Side-chain substitutions in a 73-residue helical minibinder against a GTPase from an Acidobacteriota bacterium

The target site combines two kinds of surface that ask for different chemistry. Its middle is greasy, built largely from isoleucines on neighbouring strands, with further nonpolar side chains from a helix and a loop. Around this lie acidic side chains and a tyrosine, which call for charge or hydrogen bonding. A binder must therefore bury nonpolar surface while placing polar groups accurately at the rim. All structures and changes in binding described here are the output of a computational model; none was observed in an experiment.

The target, a GTPase that may be shown here as a single domain, has the sequence: MFNQLLESITNKVEGTLGAIVMGMDGISIEKRLPAGDTNIEAMAAEYTSLLKASSTAAQEIGQGPLEELIVSTDSSLITIRMITPEYFLLLLLNKDGNLGRARFELKKAKHVLARELVI

The starting minibinder has the sequence: QALNLPPDELYEIIKAAFAGQDVLKSASPEVRRAAIDVLEQIAEAEGDTPEDEKKLKRVRNLARIRIKQLENQ

Predicted complex (target, then binder):
Amino acid sequence: MFNQLLESITNKVEGTLGAIVMGMDGISIEKRLPAGDTNIEAMAAEYTSLLKASSTAAQEIGQGPLEELIVSTDSSLITIRMITPEYFLLLLLNKDGNLGRARFELKKAKHVLARELVI
Amino acid sequence: QALNLPPDELYEIIKAAFAGQDVLKSASPEVRRAAIDVLEQIAEAEGDTPEDEKKLKRVRNLARIRIKQLENQ
């Protein structure tokens, strides 16, 4: 299930370098690297602290739960969608990647993954 | 038995089960079944205090996720 969903996302979203479903405690549930061997697990784990801080800030000012976080560097785009408070889906894109398609696909995947992760 | 362990120790077993790469996915059916049997016991773990039960809820959820991953080979 998780493998097939990540395969679908990485095939549909142009410019994808990798995808990972990870818990806020850093446990990697499933990952996919269409090419290369980027340590996406280590990279994603670094974002757990930023996600926690962003979620706390949103709550403190009454903005509700964090839904997504997008990070742009000079070499890549990272789009993260919260699936539940305990899990997130991260997609790593090259700079030419289709961010709009990525956000759309991750939003759709959230609903499927939420059912599979809370059992 | 090992599955009467404290929640933090069960959590470490779960972390190892996820960090074990795909070794379990490529293991013999007998070894994979044995791993699933251990995870099933962890999925039934119960705590003595509200604090332990809160930790075990996470542990049980992870165990069930890993079982599902291994069964869908």

In the starting model, two binder helices covered the site. From helix 1, binder Tyr11, Lys15 and Phe18 packed against target Ile27, Phe18 also touched target Ile29, Tyr11 hydrogen-bonded to target Asp25, and Lys25 formed a salt bridge with target Glu30. From helix 3, Arg58 paired with target Asp25 and engaged target Tyr87, Asn61 hydrogen-bonded to Tyr87 and to the backbone of target Leu117, and Lys68 paired with target Glu116. Binder Ile65 packed on target Phe2, Leu117 and Ile119, Arg64 lay on Ile119, and Gln69 reached Phe2 and the backbone of Ile29. This design was the first parent.

The first design carried F18N in helix 1 and L62M in helix 3. It scored below the parent, which was retained. Phe18 had packed on target Ile27 and Ile29, while Leu62 had made only light contact with Asp25, Ile27, Ile29 and Tyr87. The variant's interface was not modelled reliably, so its new contacts are unknown. A polar asparagine facing two isoleucines is a plausible liability, but the effect of L62M cannot be separated from it.

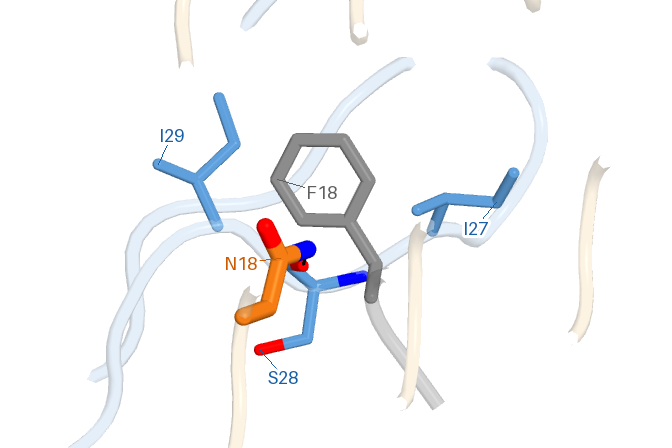
Close-up of F18N, with the old side chain in gray, the new one in orange and target residues Ile27, Ser28 and Ile29 in blue. Here and below, any dashes link polar atoms that lie close in one sampled model; the discussion ignores those that don't recur across predictions.

The second design combined F18M with R58E. Predicted binding was reduced by a large margin, and the parent stayed in place. Arg58 had formed a salt bridge with target Asp25 and had both hydrogen-bonded to and packed on target Tyr87. Glutamate reverses the charge, so repulsion from Asp25 probably contributed, although no dependable model of the variant was available to show it. F18M was changed at the same time and may have had its own effect.

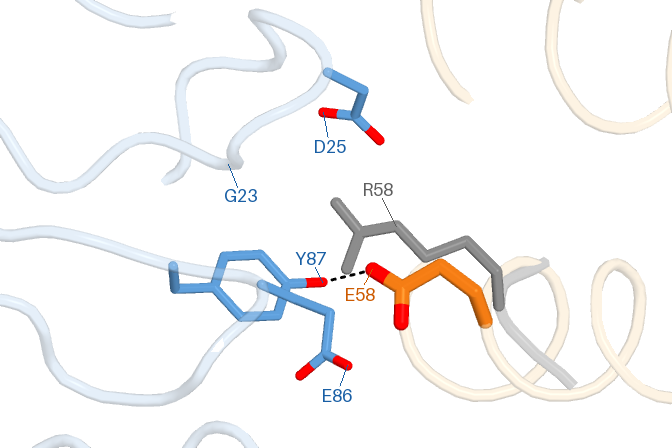
Close-up of R58E with target residues Gly23, Asp25, Glu86 and Tyr87.

The third design carried R58F and K68P, both in helix 3. It scored below the parent and was not carried forward. The parent's Arg58 and Lys68 held salt bridges with target Asp25 and Glu116, respectively. Neither phenylalanine nor proline can replace such a pairing, which may account for the loss. The placement of the new side chains was too uncertain to describe.

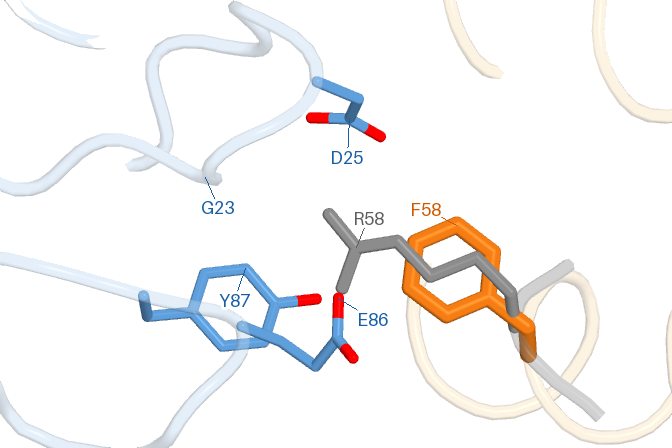
Close-up of R58F with target residues Gly23, Asp25, Glu86 and Tyr87.

The fourth design carried K15I and F18M, both in helix 1. The pair was expected to reduce affinity, and the parent was kept. Lys15 had packed on target Ile27, and Phe18 on Ile27 and Ile29. Both replacements are nonpolar and would seem compatible with isoleucine neighbours, so the known contacts do not explain the result. The variant's own contacts could not be assigned with confidence.

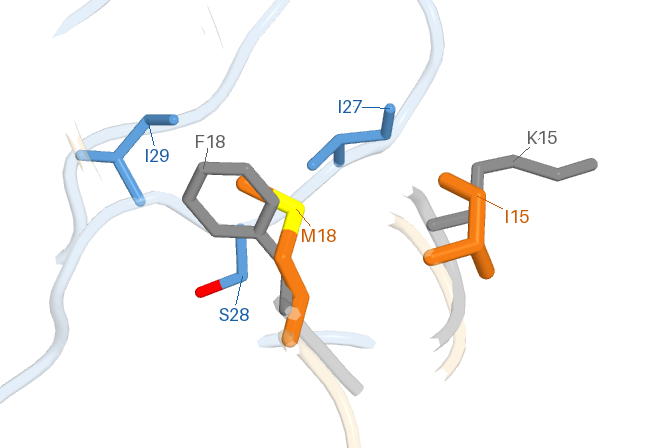
Close-up of F18M and K15I with target residues Ile27, Ser28 and Ile29.

The fifth design carried F18A in helix 1 and Q69I in helix 3. Predicted binding was essentially unchanged, and the parent was retained. Alanine at 18 kept only slight contact with target Ile27 and Ser28. Isoleucine at 69 held the packing on target Phe2 and added packing on Ile29, but gave up glutamine's hydrogen bond to the Ile29 backbone. Elsewhere, binder Gln21 gained a hydrogen bond to Glu30, and Arg66 gained hydrogen bonds to the backbone of Ser28 and Ile29. These gains and losses may roughly have balanced.

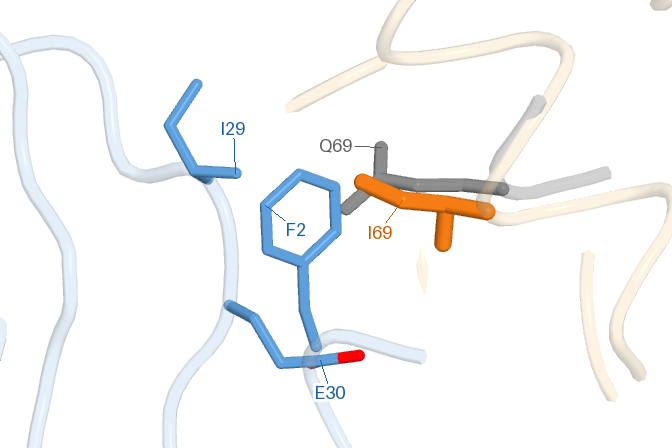
Close-up of Q69I with target residues Phe2, Ile29 and Glu30.

The sixth design carried Y11F in helix 1 and L62Y in helix 3. It scored above the parent and replaced it. Phe11 lost the tyrosine's hydrogen bond to target Asp25 but packed on Asp25 and Ile27. Tyr62 turned a marginal contact into packing on target Gly23, Asp25, Ile27 and Tyr87, with a hydrogen bond to Asp25. Binder Ile65 gained contact with Tyr87 and lost Ile119, while Arg58 lost its contacts with Tyr87. A tyrosine offers both an aromatic face and a polar hydroxyl, which plausibly suits this mixed patch, though the two substitutions were not tested apart.

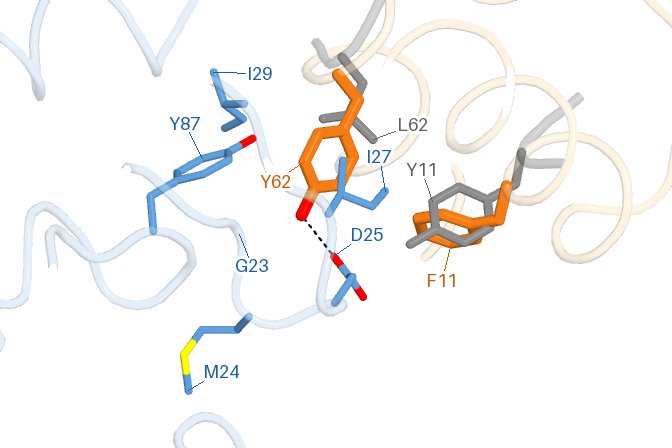
Close-up of L62Y and Y11F with target residues Gly23, Met24, Asp25, Ile27, Ile29 and Tyr87.

The seventh design again carried F18A and Q69I, this time on the parent containing Phe11 and Tyr62. It scored above that parent and became the next one. The direct changes matched those seen before: Ala18 made little contact, and Ile69 packed on target Phe2 and Ile29. Gln21 again gained a hydrogen bond to Glu30. What differed was Tyr62, which added a hydrogen bond to the backbone of Asp25 and packing on Ile29. The benefit therefore seems to depend on the surrounding side chains, and it cannot be assigned to position 18 or 69 alone.

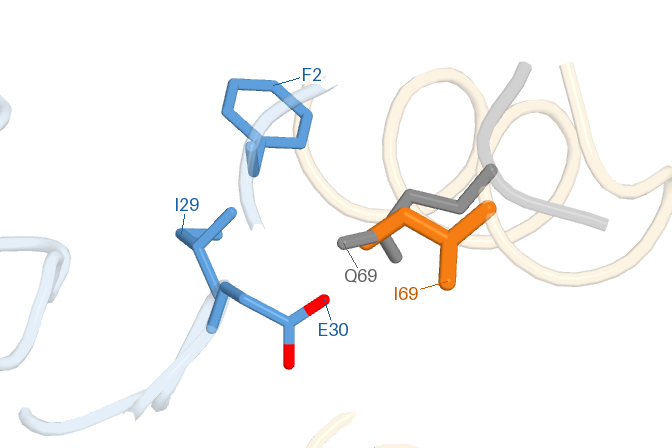
Close-up of Q69I with target residues Phe2, Ile29 and Glu30.

The eighth design carried Q21F in helix 1 and K68F in helix 3. It scored far below the parent, which remained in use. Gln21 had hydrogen-bonded to target Glu30, and Lys68 had formed a salt bridge with target Glu116. Phenylalanine can supply neither interaction, so both acidic residues probably lost a suitable partner. No trustworthy arrangement of the new aromatic side chains was obtained.

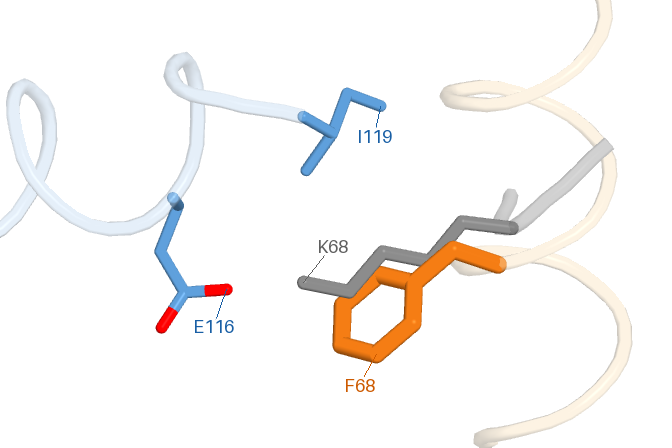
Close-up of K68F with target residues Glu116 and Ile119.

The ninth design carried I14P in helix 1 and R64K in helix 3. Affinity was expected to fall sharply, and the parent was kept. Ile14 had packed on target Ile27, and Arg64 on Ile119. Proline fits poorly within a helix, which makes I14P a likely source of trouble, whereas R64K at least preserves the positive charge. The model left the variant's interface unresolved, so their shares remain unknown.

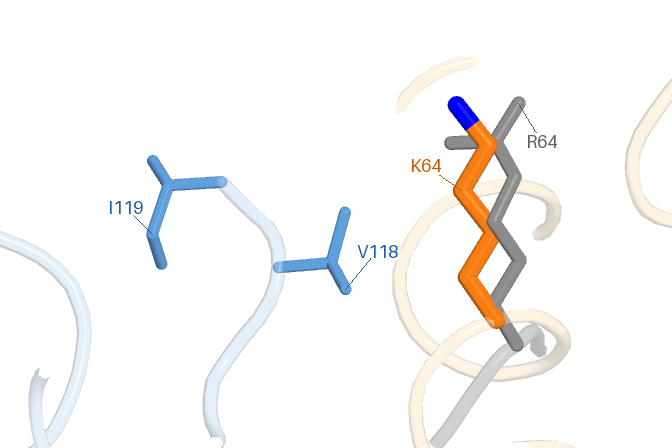
Close-up of R64K with target residues Val118 and Ile119.

The tenth design carried R58S and R64N, both in helix 3. It scored far below the parent and was set aside. Arg58 had packed on target Asp25 and Glu86 and formed a salt bridge with Asp25; Ser58 kept only a hydrogen bond to Asp25. Asn64 still packed on Ile119, and Tyr62 lost its hydrogen bond to the Asp25 backbone. The missing positive charge at 58 is the most evident deficit, although R64N may also have mattered.

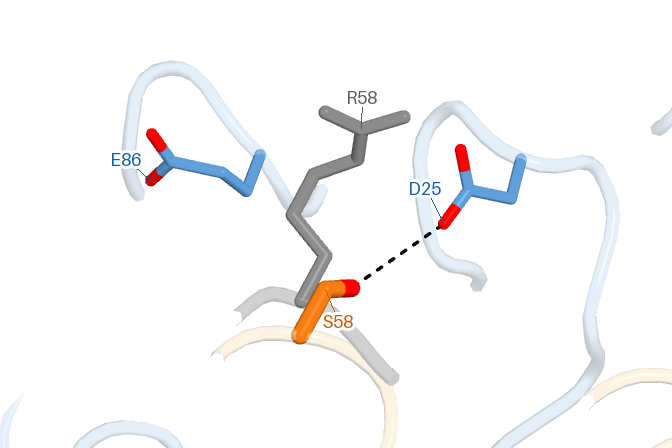
Close-up of R58S with target residues Asp25 and Glu86.

The eleventh design carried K55L and R66F, both in helix 3. Predicted binding was improved, and this design became the parent. Position 55 had no steady contact with the target before or after the change, so its contribution is unclear. At 66, arginine's hydrogen bond to the Ser28 backbone gave way to phenylalanine packing on target Ile27, a reasonable match of nonpolar surfaces. Gln21 moved its hydrogen bond from Glu30 to the Ile29 backbone, and Lys68 gained one to the Glu116 backbone. Tyr62 lost its backbone hydrogen bond to Asp25, and Ile65 lost contact with Ile119.

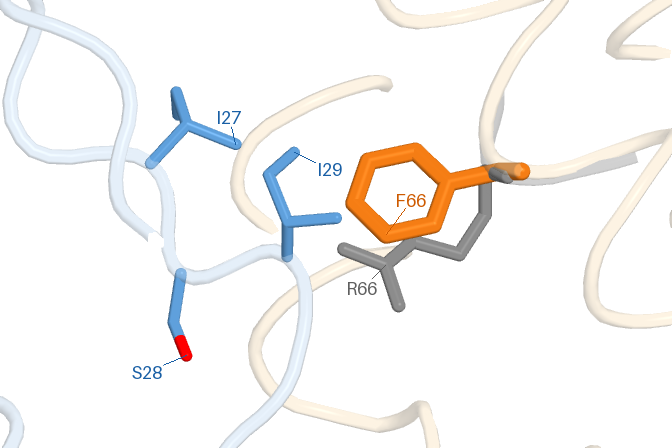
Close-up of R66F with target residues Ile27, Ser28 and Ile29.

The twelfth design carried I65V and F66V, neighbours in helix 3. It scored far below the parent, which was retained. Val65 still packed on target Phe2, Ile29 and Leu117 but no longer on Tyr87, while Val66 lost phenylalanine's contact with Ile27. Lys15 also lost Ile27, and Tyr62 lost Gly23 and Ile29. Valine is smaller than either residue it replaced, so reduced nonpolar contact is a likely cause.

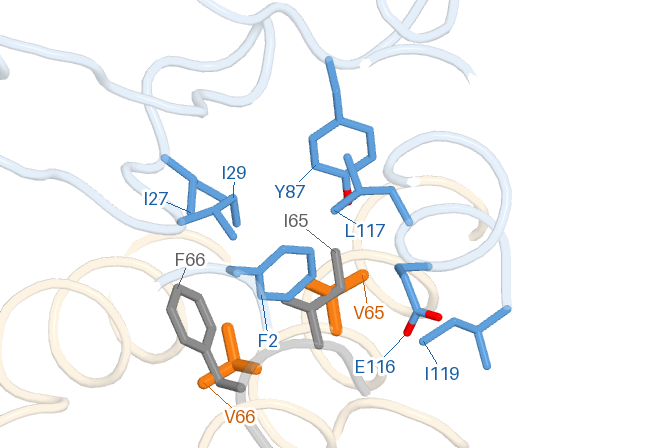
Close-up of I65V and F66V with target residues Phe2, Ile27, Ile29, Tyr87, Glu116, Leu117 and Ile119.

The thirteenth design carried N61E and Y62L, also adjacent in helix 3. Predicted binding was reduced by a large margin, leaving the parent unchanged. Glu61 kept a hydrogen bond to target Tyr87 but lost those of asparagine to the backbone of Leu117 and Ile119. Leu62 packed only on Ile27, without tyrosine's wider contacts or its hydrogen bond to Asp25. Arg58 regained Tyr87, which evidently did not compensate. Leucine's lack of a polar group may have contributed, but the two changes cannot be ranked.

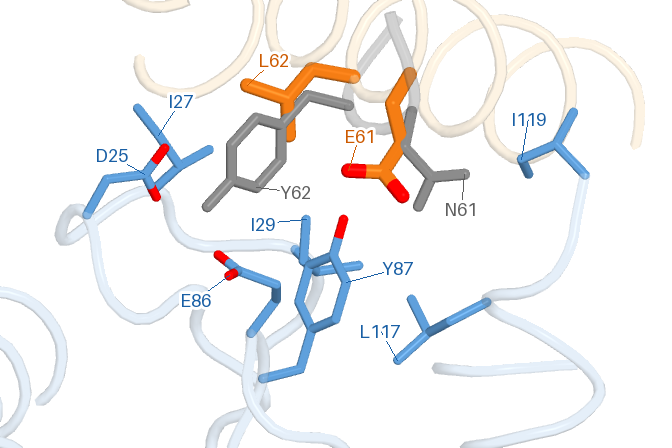
Close-up of Y62L and N61E with target residues Asp25, Ile27, Ile29, Glu86, Tyr87, Leu117 and Ile119.

The fourteenth design carried R64M and F66L, both in helix 3. It scored below the parent and was not adopted. Met64 continued to pack on target Ile119, but Leu66 held no steady contact where Phe66 had packed on Ile27. Gln21 gained a hydrogen bond to the Ser28 backbone, and Lys68 packed on target Met1. The loss of the aromatic contact at 66 offers a possible explanation, with the contribution of R64M left open.

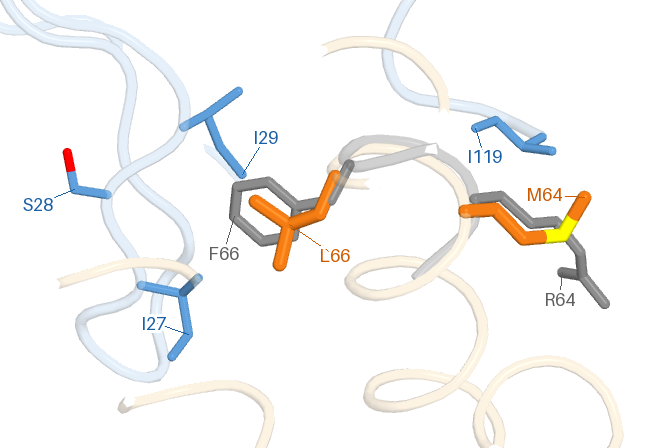
Close-up of F66L and R64M with target residues Ile27, Ser28, Ile29 and Ile119.

The fifteenth design carried N61I and F66V, again in helix 3. It scored far below the parent, which stayed in place. Asn61 had hydrogen-bonded to target Tyr87 and to the backbone of Leu117 and Ile119, and Phe66 had packed on Ile27. Isoleucine has no side-chain group able to form those hydrogen bonds, a probable part of the penalty. The variant's actual contacts could not be established.

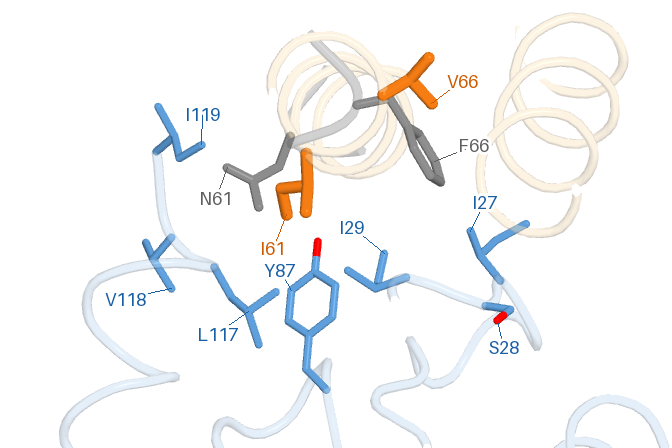
Close-up of N61I and F66V, with the variant laid onto the earlier design's pose, and target residues Ile27, Ser28, Ile29, Tyr87, Leu117, Val118 and Ile119.

The sixteenth design carried R58A and R64I in helix 3. The combination was expected to reduce affinity greatly, and the parent was kept. Ala58 retained only a faint contact with target Asp25, and Ile64 had no steady contact in place of arginine's packing on Ile119. Ile14 lost Ile27, and Asn61 lost its hydrogen bonds to Tyr87 and the Leu117 backbone. Removing the positive charge opposite Asp25 is again a plausible contributor.

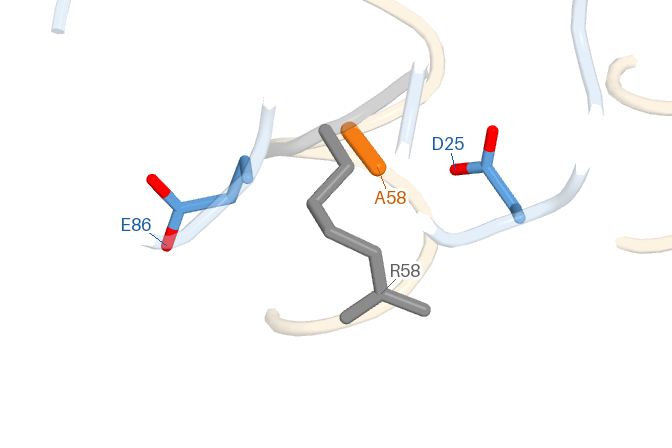
Close-up of R58A with target residues Asp25 and Glu86.

The seventeenth design carried F11H in helix 1 and R64F in helix 3. It scored far below the parent, which was not replaced. Phe11 had packed on target Asp25 and Ile27, and Arg64 on Ile119. Histidine is more polar than phenylalanine and may suit the isoleucine less well, but the variant's interface was too poorly defined to test this or to judge R64F.

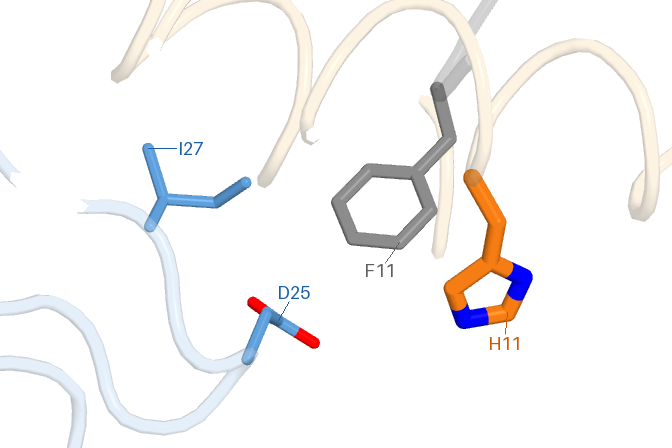
Close-up of F11H, with the variant laid onto the earlier design's pose, and target residues Asp25 and Ile27.

The best design overall was therefore the eleventh, which carried Y11F, F18A, K55L, L62Y, R66F and Q69I relative to the start and scored far above it in predicted binding. Its sequence is: QALNLPPDELFEIIKAAAAGQDVLKSASPEVRRAAIDVLEQIAEAEGDTPEDEKLLKRVRNYARIFIKILENQ

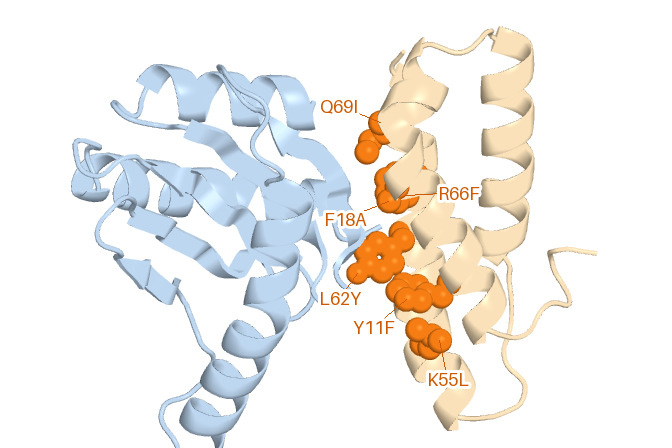
The whole final complex, with the target in pale blue, the binder in pale orange and the side chains that differ from the start shown as orange spheres.

Taken together, the predictions favor a binder that covers the target's isoleucines with nonpolar side chains and answers its acidic rim with positive charge. Helix 3 carries most of the interface. At position 58 they favor arginine, facing target Asp25: glutamate, phenylalanine, serine and alanine all accompanied losses, though always beside a second change. Lysine at 68 is likewise favored opposite Glu116, and asparagine at 61 for its hydrogen bonds to Tyr87 and the nearby backbone.

For the greasy centre, the predictions favor tyrosine at 62, which combines packing with a hydrogen bond to Asp25, and phenylalanine at 66, since valine and leucine there lost contact with Ile27. Isoleucine at 65 and 69 suits the surface around Phe2 and Ile29, although the gain with Ile69 came only alongside Ala18 and in the right surroundings. In helix 1, phenylalanine at 11 and isoleucine at 14 pack on Ile27, while position 18 does not need a large side chain. Arginine at 64 was never bettered, but every replacement came with another change, so its importance is uncertain.

The predictions advise against placing negative charge opposite Asp25, trimming the side chains that cover Ile27, exchanging the polar anchors at 58, 61 and 68 for nonpolar residues, and introducing proline within the contacting helices. Because substitutions were made in pairs, these preferences describe combinations more securely than single residues.